# Side-chain replacements in a minibinder against a SnoaL-like protein

The target was a bacterial SnoaL-like domain-containing protein.

Target sequence: MNAQEILTRSLELLENGDARGWCDLFHPDGVLEFPYAPPGWPNRFEGREAIWQHMQKFPEHLTVKFGEVTFYPTADENLAIGEFHGDGTATVSGLKLDQDYISVLHTDGEHITLYRDFWNPVKHMEALGGADAAAAIVQG

Starting binder sequence: SERKRELVEKAEKGLDYLSMYMLPDMKEEMERRIEEALNGDDEEADIAALKAALIDAADRLTQ

All structures and binding outcomes described here were predicted by computation, and none was measured in an assay.

## D16S

Asp16, in the binder's first helix, formed a salt bridge with target Lys57 and a hydrogen bond with target His61, but also lay near the target's negatively charged Glu60. Replacing it with serine was predicted to improve binding.

Ser16 kept only the hydrogen bond to His61. Relief from charge repulsion may have outweighed the lost salt bridge. This design became the incumbent, the best so far and the basis for subsequent replacements.

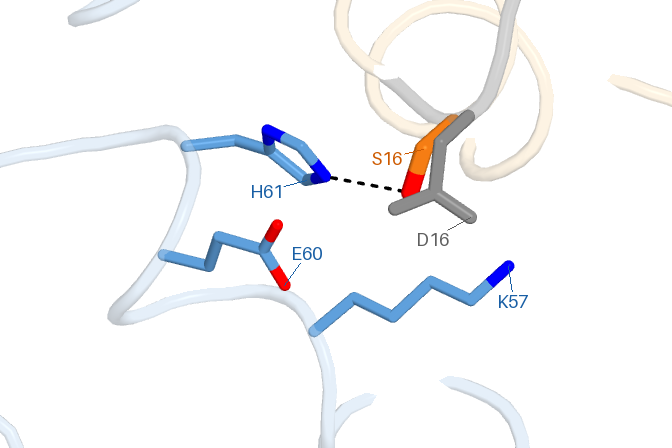
D16S beside target Lys57, Glu60 and His61, with the old side chain in gray, the new one in orange and target residues in blue. Dashes in these pictures mark polar contacts in a single prediction; the text goes by what most predictions agree on, which may be fewer bonds.

## M30Y

Met30, in the binder's second helix, had no lasting contact with the target. With tyrosine there, the design ranked about the same, and the incumbent stayed.

Tyr30 also remained off the interface. Contacts shifted elsewhere, including a new hydrogen bond from binder Tyr21 to target His124, but the gains and losses apparently balanced.

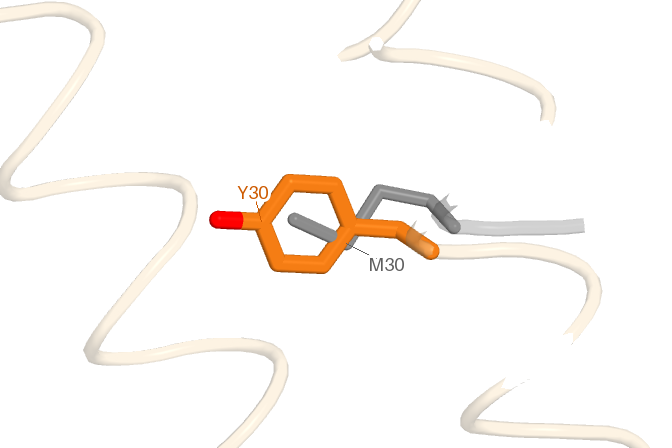
M30Y, with no target residue near enough to be drawn.

## M20Y, L23W and K51R

Binder Met20 rested against target Phe58 and His61, loop residue Leu23 against target Gly40, Trp41 and Pro42, and third-helix Lys51 against target Val138. They became tyrosine, tryptophan and arginine, respectively. By the model, this design was far less likely to bind than the incumbent.

The binder could no longer be placed reliably. The bulky rings may have crowded the interface, although no replacement could be blamed individually. None was kept.

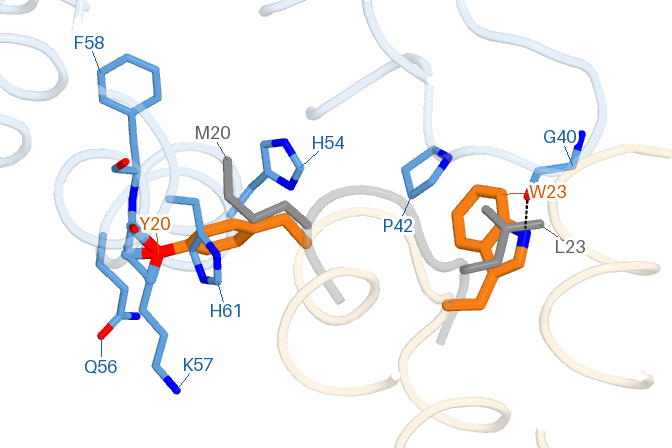
M20Y and L23W near target Gly40, Pro42, Lys57, Phe58 and His61.

## I55L and L61F

In the binder's third helix, leucine replaced Ile55, which had touched target Ala131, Ala134 and Ala135. Phenylalanine replaced Leu61, which had touched target Leu128 and made a backbone hydrogen bond to target Trp41. The predicted effect was strongly negative, and both were dropped.

No dependable bound arrangement emerged. An alanine-rich surface lets helices approach closely, so altered branching or a larger neighboring side chain could have spoiled the fit.

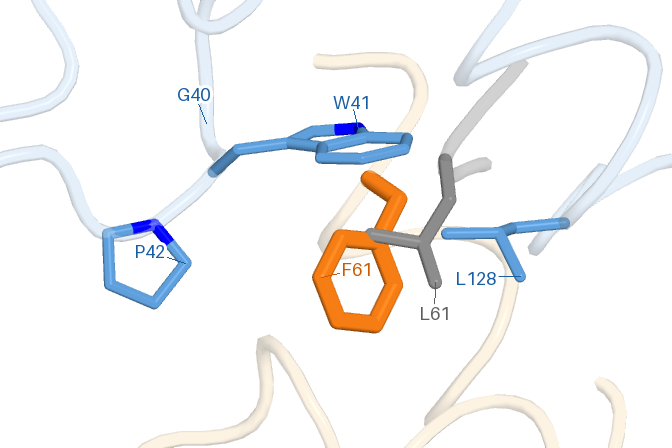
L61F with target Gly40, Trp41, Pro42 and Leu128.

## D46S and L54Y

Also in the binder's third helix, Asp46 made no persistent target contact, while Leu54 lay against target Ala134, Ile137 and Val138. Changing them to serine and tyrosine was predicted to stabilize the complex, and both entered the incumbent.

Ser46 stayed off the interface, and Tyr54 touched target Ala134 and Ile137. Binder Tyr21 gained a hydrogen bond to target His124. The ring at position 54 may have covered the hydrophobic patch better, but its effect was not separated from that of D46S.

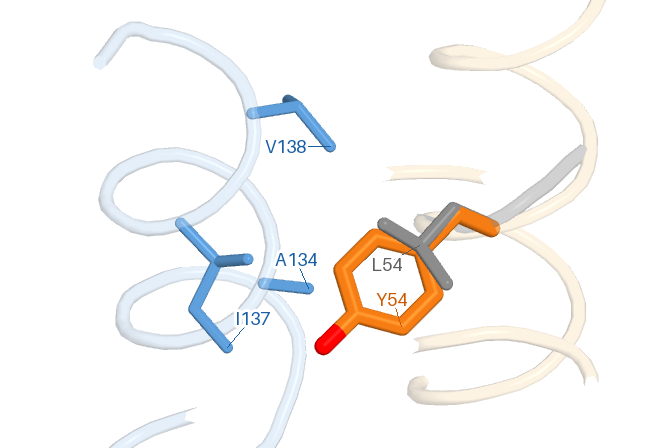
L54Y beside target Ala134, Ile137 and Val138.

## L7M and L18F

Two leucines in the binder's first helix changed next. Leu7, touching target Val138, became methionine, and Leu18, touching target Leu128, became phenylalanine. The design ranked far worse than the incumbent and was discarded.

Its position on the target was uncertain. Perhaps the space beside target Leu128 could not take a rigid ring, though the flexible methionine may also have contributed.

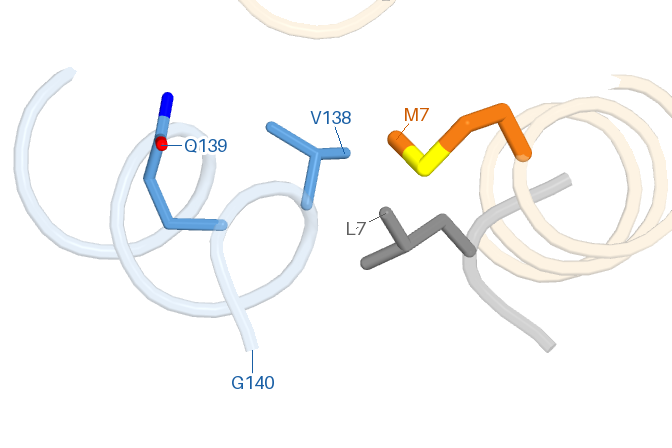
L7M near target Val138, Gln139 and Gly140.

## K10M, Y21G and Y54R

Binder Lys10 contacted target Ile137, Tyr21 spanned target Trp41, His124 and Leu128, and Tyr54 covered target Ala134 and Ile137. Their replacement by methionine, glycine and arginine was predicted to impair binding severely, so the incumbent stood.

The model found no convincing complex. Glycine removed an entire aromatic side chain and tends to weaken helices, while arginine brought charge to a nonpolar patch. Either was a plausible cause, and K10M could not be excluded.

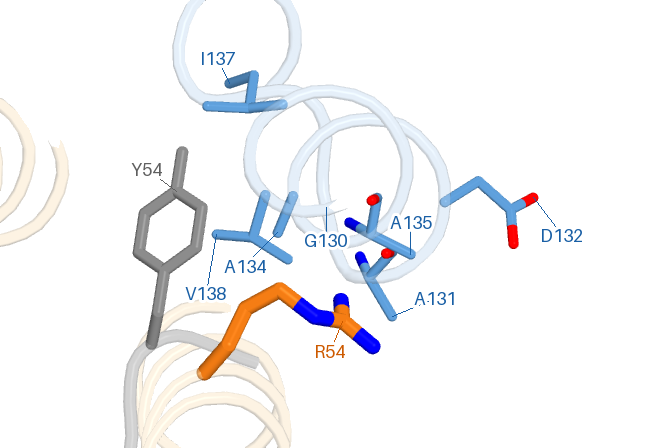
Y54R laid onto the earlier design's pose, near target Ala131, Ala134, Ile137 and Val138.

## S16D, Y17F and A48E

Binder Ser16, hydrogen-bonded to target His61, returned to aspartate. Phenylalanine replaced Tyr17, which sat among target His61, Leu62, Ala90, Val92 and Leu128, and glutamate replaced Ala48, off the interface in the third helix. This design ranked better, and all three replacements were carried forward.

Asp16 regained its salt bridge to target Lys57, along with its proximity to Glu60. Phe17 kept the tyrosine's partners except Val92, Glu48 made no lasting contact, and binder Met20 reached target Lys57. Shedding a hydroxyl may have suited the largely nonpolar site around position 17. Since serine had earlier outranked aspartate, the reversal at position 16 was not necessarily helpful itself.

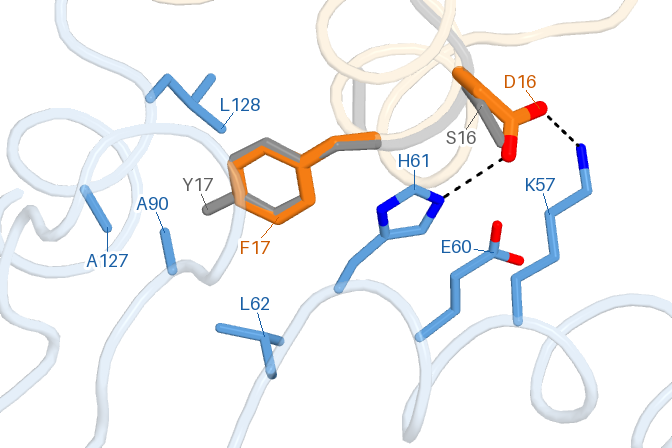
Y17F and S16D among target Lys57, Glu60, His61, Leu62, Ala90 and Leu128.

## L18V

Binder Leu18, which leaned on target Leu128, was shortened to valine. The predicted effect was negative, and leucine was retained.

Val18 still touched Leu128, but binder Met20 lost its contact with target Lys57. Valine has less reach and is less suited to helices than leucine, so it may have held this part of the interface more loosely.

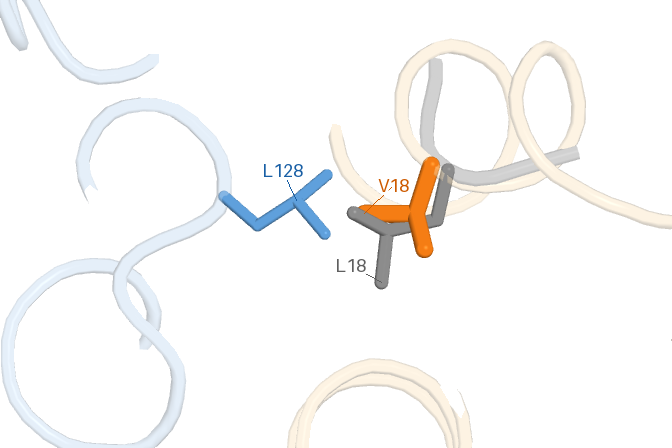
L18V beside target Leu128.

## F17H, K51I and Y54V

Histidine replaced binder Phe17, which had nestled among target His61, Leu62, Ala90 and Leu128. Isoleucine replaced Lys51, beside target Val138. Valine replaced Tyr54, which in this incumbent touched target Ala133, Ala134 and Ile137 and hydrogen-bonded to the backbone of Leu128. Together they were predicted to destabilize the complex greatly, and none was adopted.

No trustworthy placement remained. A polar ring at position 17 or lost coverage at position 54 could have been responsible, but the three effects were inseparable.

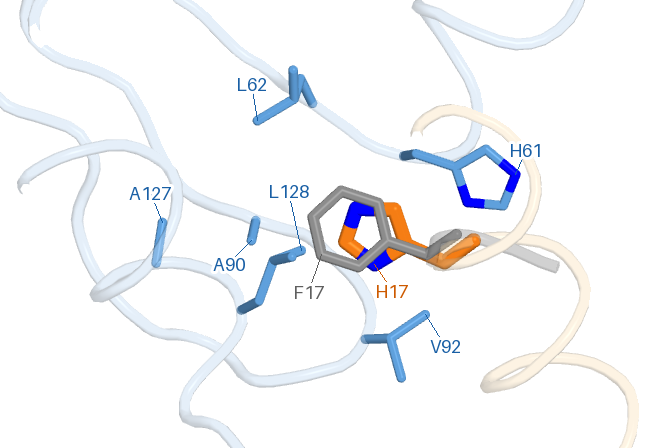
F17H among target His61, Leu62, Ala90, Val92 and Leu128.

## M20V and L61M

Binder Met20, lying across target Lys57, Phe58 and His61, became valine. Binder Leu61, with its backbone hydrogen bond to target Trp41 and contact with Leu128, became methionine. The model judged this design much less likely to bind, leaving the incumbent in place.

The binding geometry was unresolved. Valine may have been too short to span methionine's partners, although the change at position 61 could also have mattered.

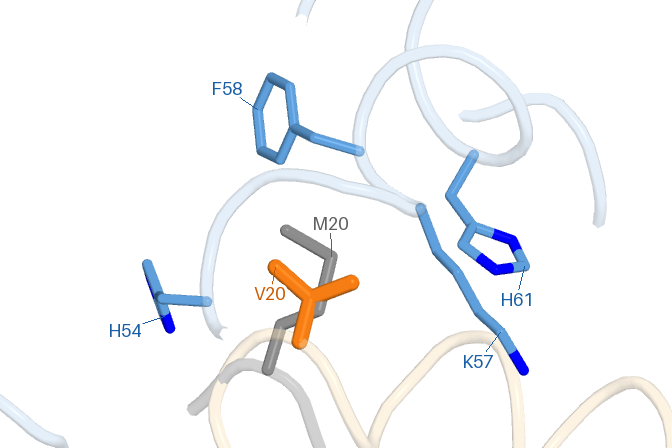
M20V near target His54, Lys57, Phe58 and His61.

## K13A and F17A

Alanine replaced two residues of the binder's first helix: Lys13, which touched target Val92, and Phe17, which touched target His61, Leu62, Ala90 and Leu128. The predicted effect was roughly neutral, and the incumbent was kept.

Ala13 only grazed the target, and Ala17 retained just His61. Binder Tyr21 lost its hydrogen bond to target His124, while Leu7 gained contact with target Gly140. The contacts did not explain why these losses cost so little, but a ring at position 17 appeared dispensable in this setting.

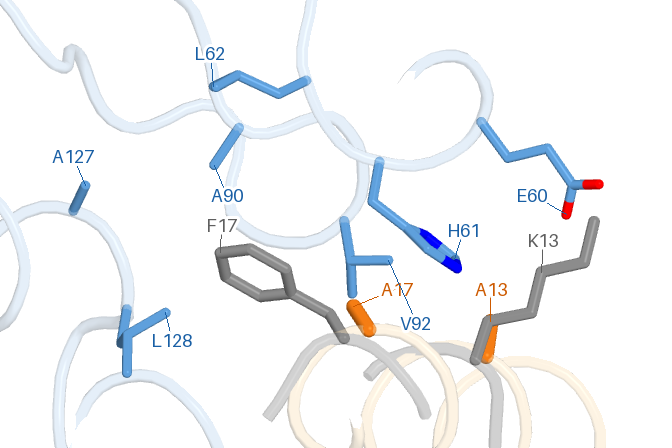
F17A and K13A with target His61, Leu62, Ala90, Val92 and Leu128.

## A11V and L23P

Binder Ala11 in the first helix brushed target Ile137 and Val138, and loop residue Leu23 lay along target Gly40, Trp41 and Pro42. With valine and proline in their places, the design ranked about level with the incumbent and did not displace it.

Val11 made only glancing contact with target Val138, as did Pro23 with target Gly40 and Pro42. Proline may have compensated for lost packing by stiffening the loop.

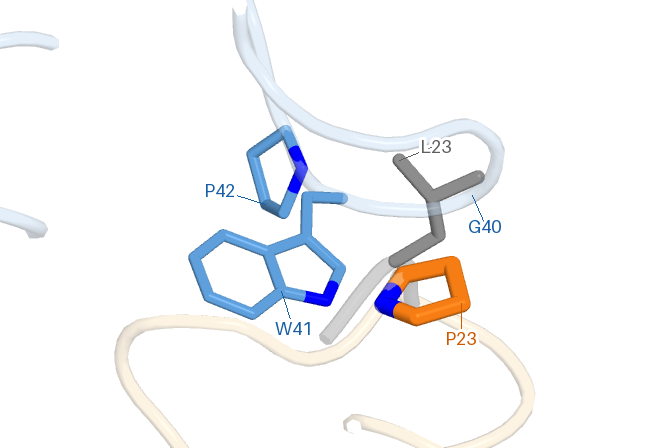
L23P beside target Gly40, Trp41 and Pro42.

## D16K, Y54L and T62W

Lysine replaced binder Asp16, the partner of target Lys57 and His61. Binder Tyr54, contacting target Leu128, Ala133, Ala134 and Ile137, reverted to leucine. Tryptophan replaced Thr62, which met target Met125 and Leu128 at the end of the third helix. The combination was predicted to impair binding heavily and was rejected.

The model could not settle on a bound structure. Leucine had been tolerated at position 54 before, so likelier causes were repulsion between Lys16 and target Lys57, or crowding by Trp62.

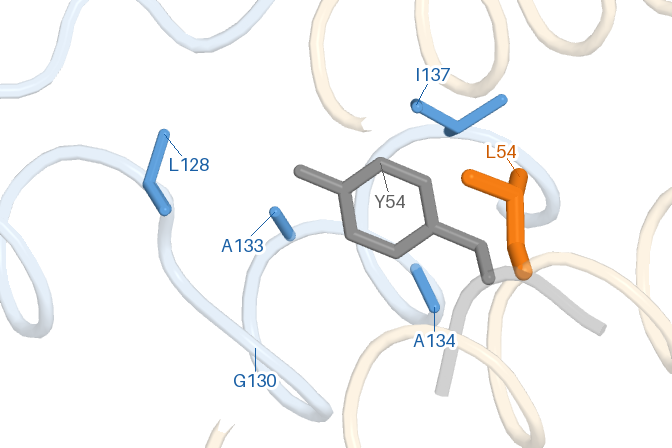
Y54L near target Leu128, Gly130, Ala133, Ala134 and Ile137.

## L7I and E9A

Early in the binder's first helix, Leu7 touched target Val138, whereas Glu9 had no regular target partner. Isoleucine and alanine at these positions made the design more likely to bind, by the model, and it became the incumbent.

Ile7 contacted target Gly140 instead of Val138, and Ala9 stayed clear of the target. The gain could have come from a better fit at the end of the target chain, from alanine's preference for helices, or from both.

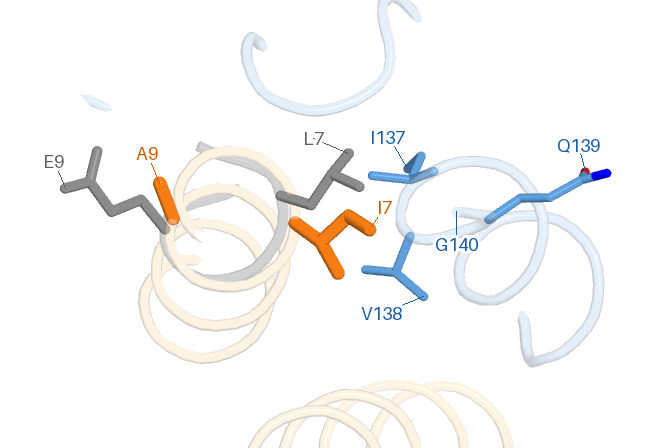
L7I and E9A with target Ile137, Val138, Gln139 and Gly140.

## A11Y and L23R

Tyrosine replaced binder Ala11, which lightly touched target Val138, and arginine replaced Leu23, which covered target Gly40, Trp41 and Pro42. This design ranked far worse, and neither replacement was kept.

Tyr11 pressed against target Ala134, Ile137 and Val138 and hydrogen-bonded to the Ala134 backbone. Arg23 bonded to the backbone of target Gly40 but left Trp41 and Pro42. Meanwhile, binder Ile7 lost target Gly140, and binder Lys51 and Tyr54 lost target Val138. Because reduced packing at position 23 had been tolerated with proline, the likelier problems were Tyr11 displacing its neighbors or the added charge of Arg23. New hydrogen bonds did not guarantee a better design.

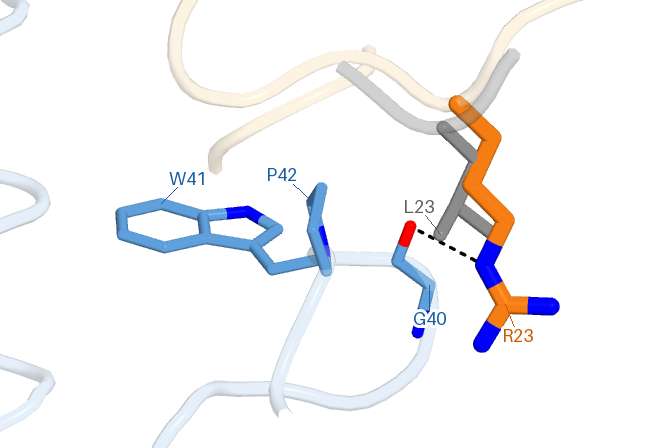
L23R beside target Gly40, Trp41 and Pro42.

## I7Y, G14L and D16P

Along the binder's first helix, Ile7 touched target Gly140, Gly14 skimmed target Val92, and Asp16 engaged target Lys57 and His61. Replacing them with tyrosine, leucine and proline was predicted to destabilize the complex sharply, and the incumbent remained.

No reliable docking was found. Proline lacks the backbone hydrogen needed for regular helical bonding and may have distorted the helix, while the larger side chains could have added crowding.

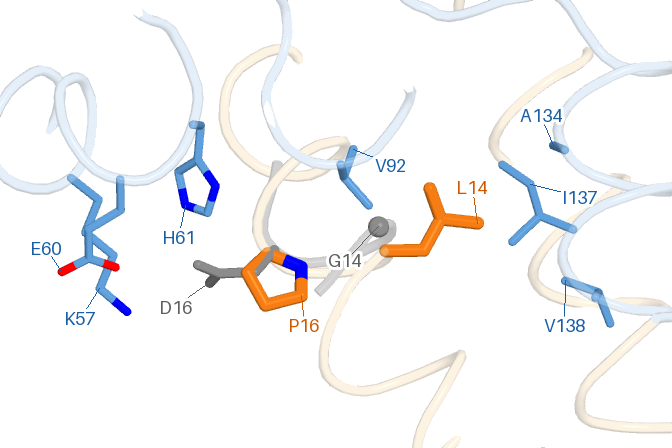
D16P and G14L near target Lys57, Glu60, His61, Val92 and Ile137.

## L7I, E9A, Y17F, D46S, A48E and L54Y together

The best design overall was the incumbent established by L7I and E9A. It carried these six replacements, with position 16 back at its original aspartate. It ranked far better than the starting binder, and its interface was predicted with confidence.

Final binder sequence: SERKREIVAKAEKGLDFLSMYMLPDMKEEMERRIEEALNGDDEEASIEALKAAYIDAADRLTQ

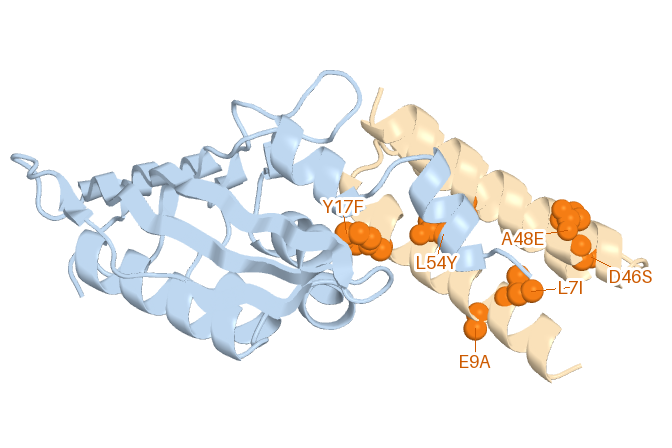
The whole final complex, with the target in pale blue, the binder in pale orange and side chains that differ from the start as orange spheres.

## What the predictions favored against this target

The predictions favored a mostly hydrophobic face formed by the binder's first and third helices. In the first, that meant leucine rather than valine at position 18 against target Leu128, a long, flexible Met20 across target Lys57, Phe58 and His61, and an aromatic Tyr21 touching target Trp41 and hydrogen-bonding to His124. Position 16 suited a small hydrogen-bonding partner for target His61, either aspartate or serine. Phenylalanine fitted position 17, although alanine was tolerated alongside K13A.

In the third helix, the favored design placed Tyr54 and Ile55 on the target's nonpolar surface around Ala134, with Leu61 making a backbone bond to target Trp41 and a compact Thr62 beside Met125. At the edges, it used isoleucine at binder position 7, a small residue at 11 and a nonpolar one at 23.

The predictions disfavored combinations that added large rings at binder positions 11, 18, 20, 23, 61 or 62, put positive charge at 16, 23 or 54, or introduced glycine or proline into the first helix. Those warnings came from grouped replacements, so each was tentative for any single position. Overall, the model preferred intact helices and closely fitting side chains to added bulk.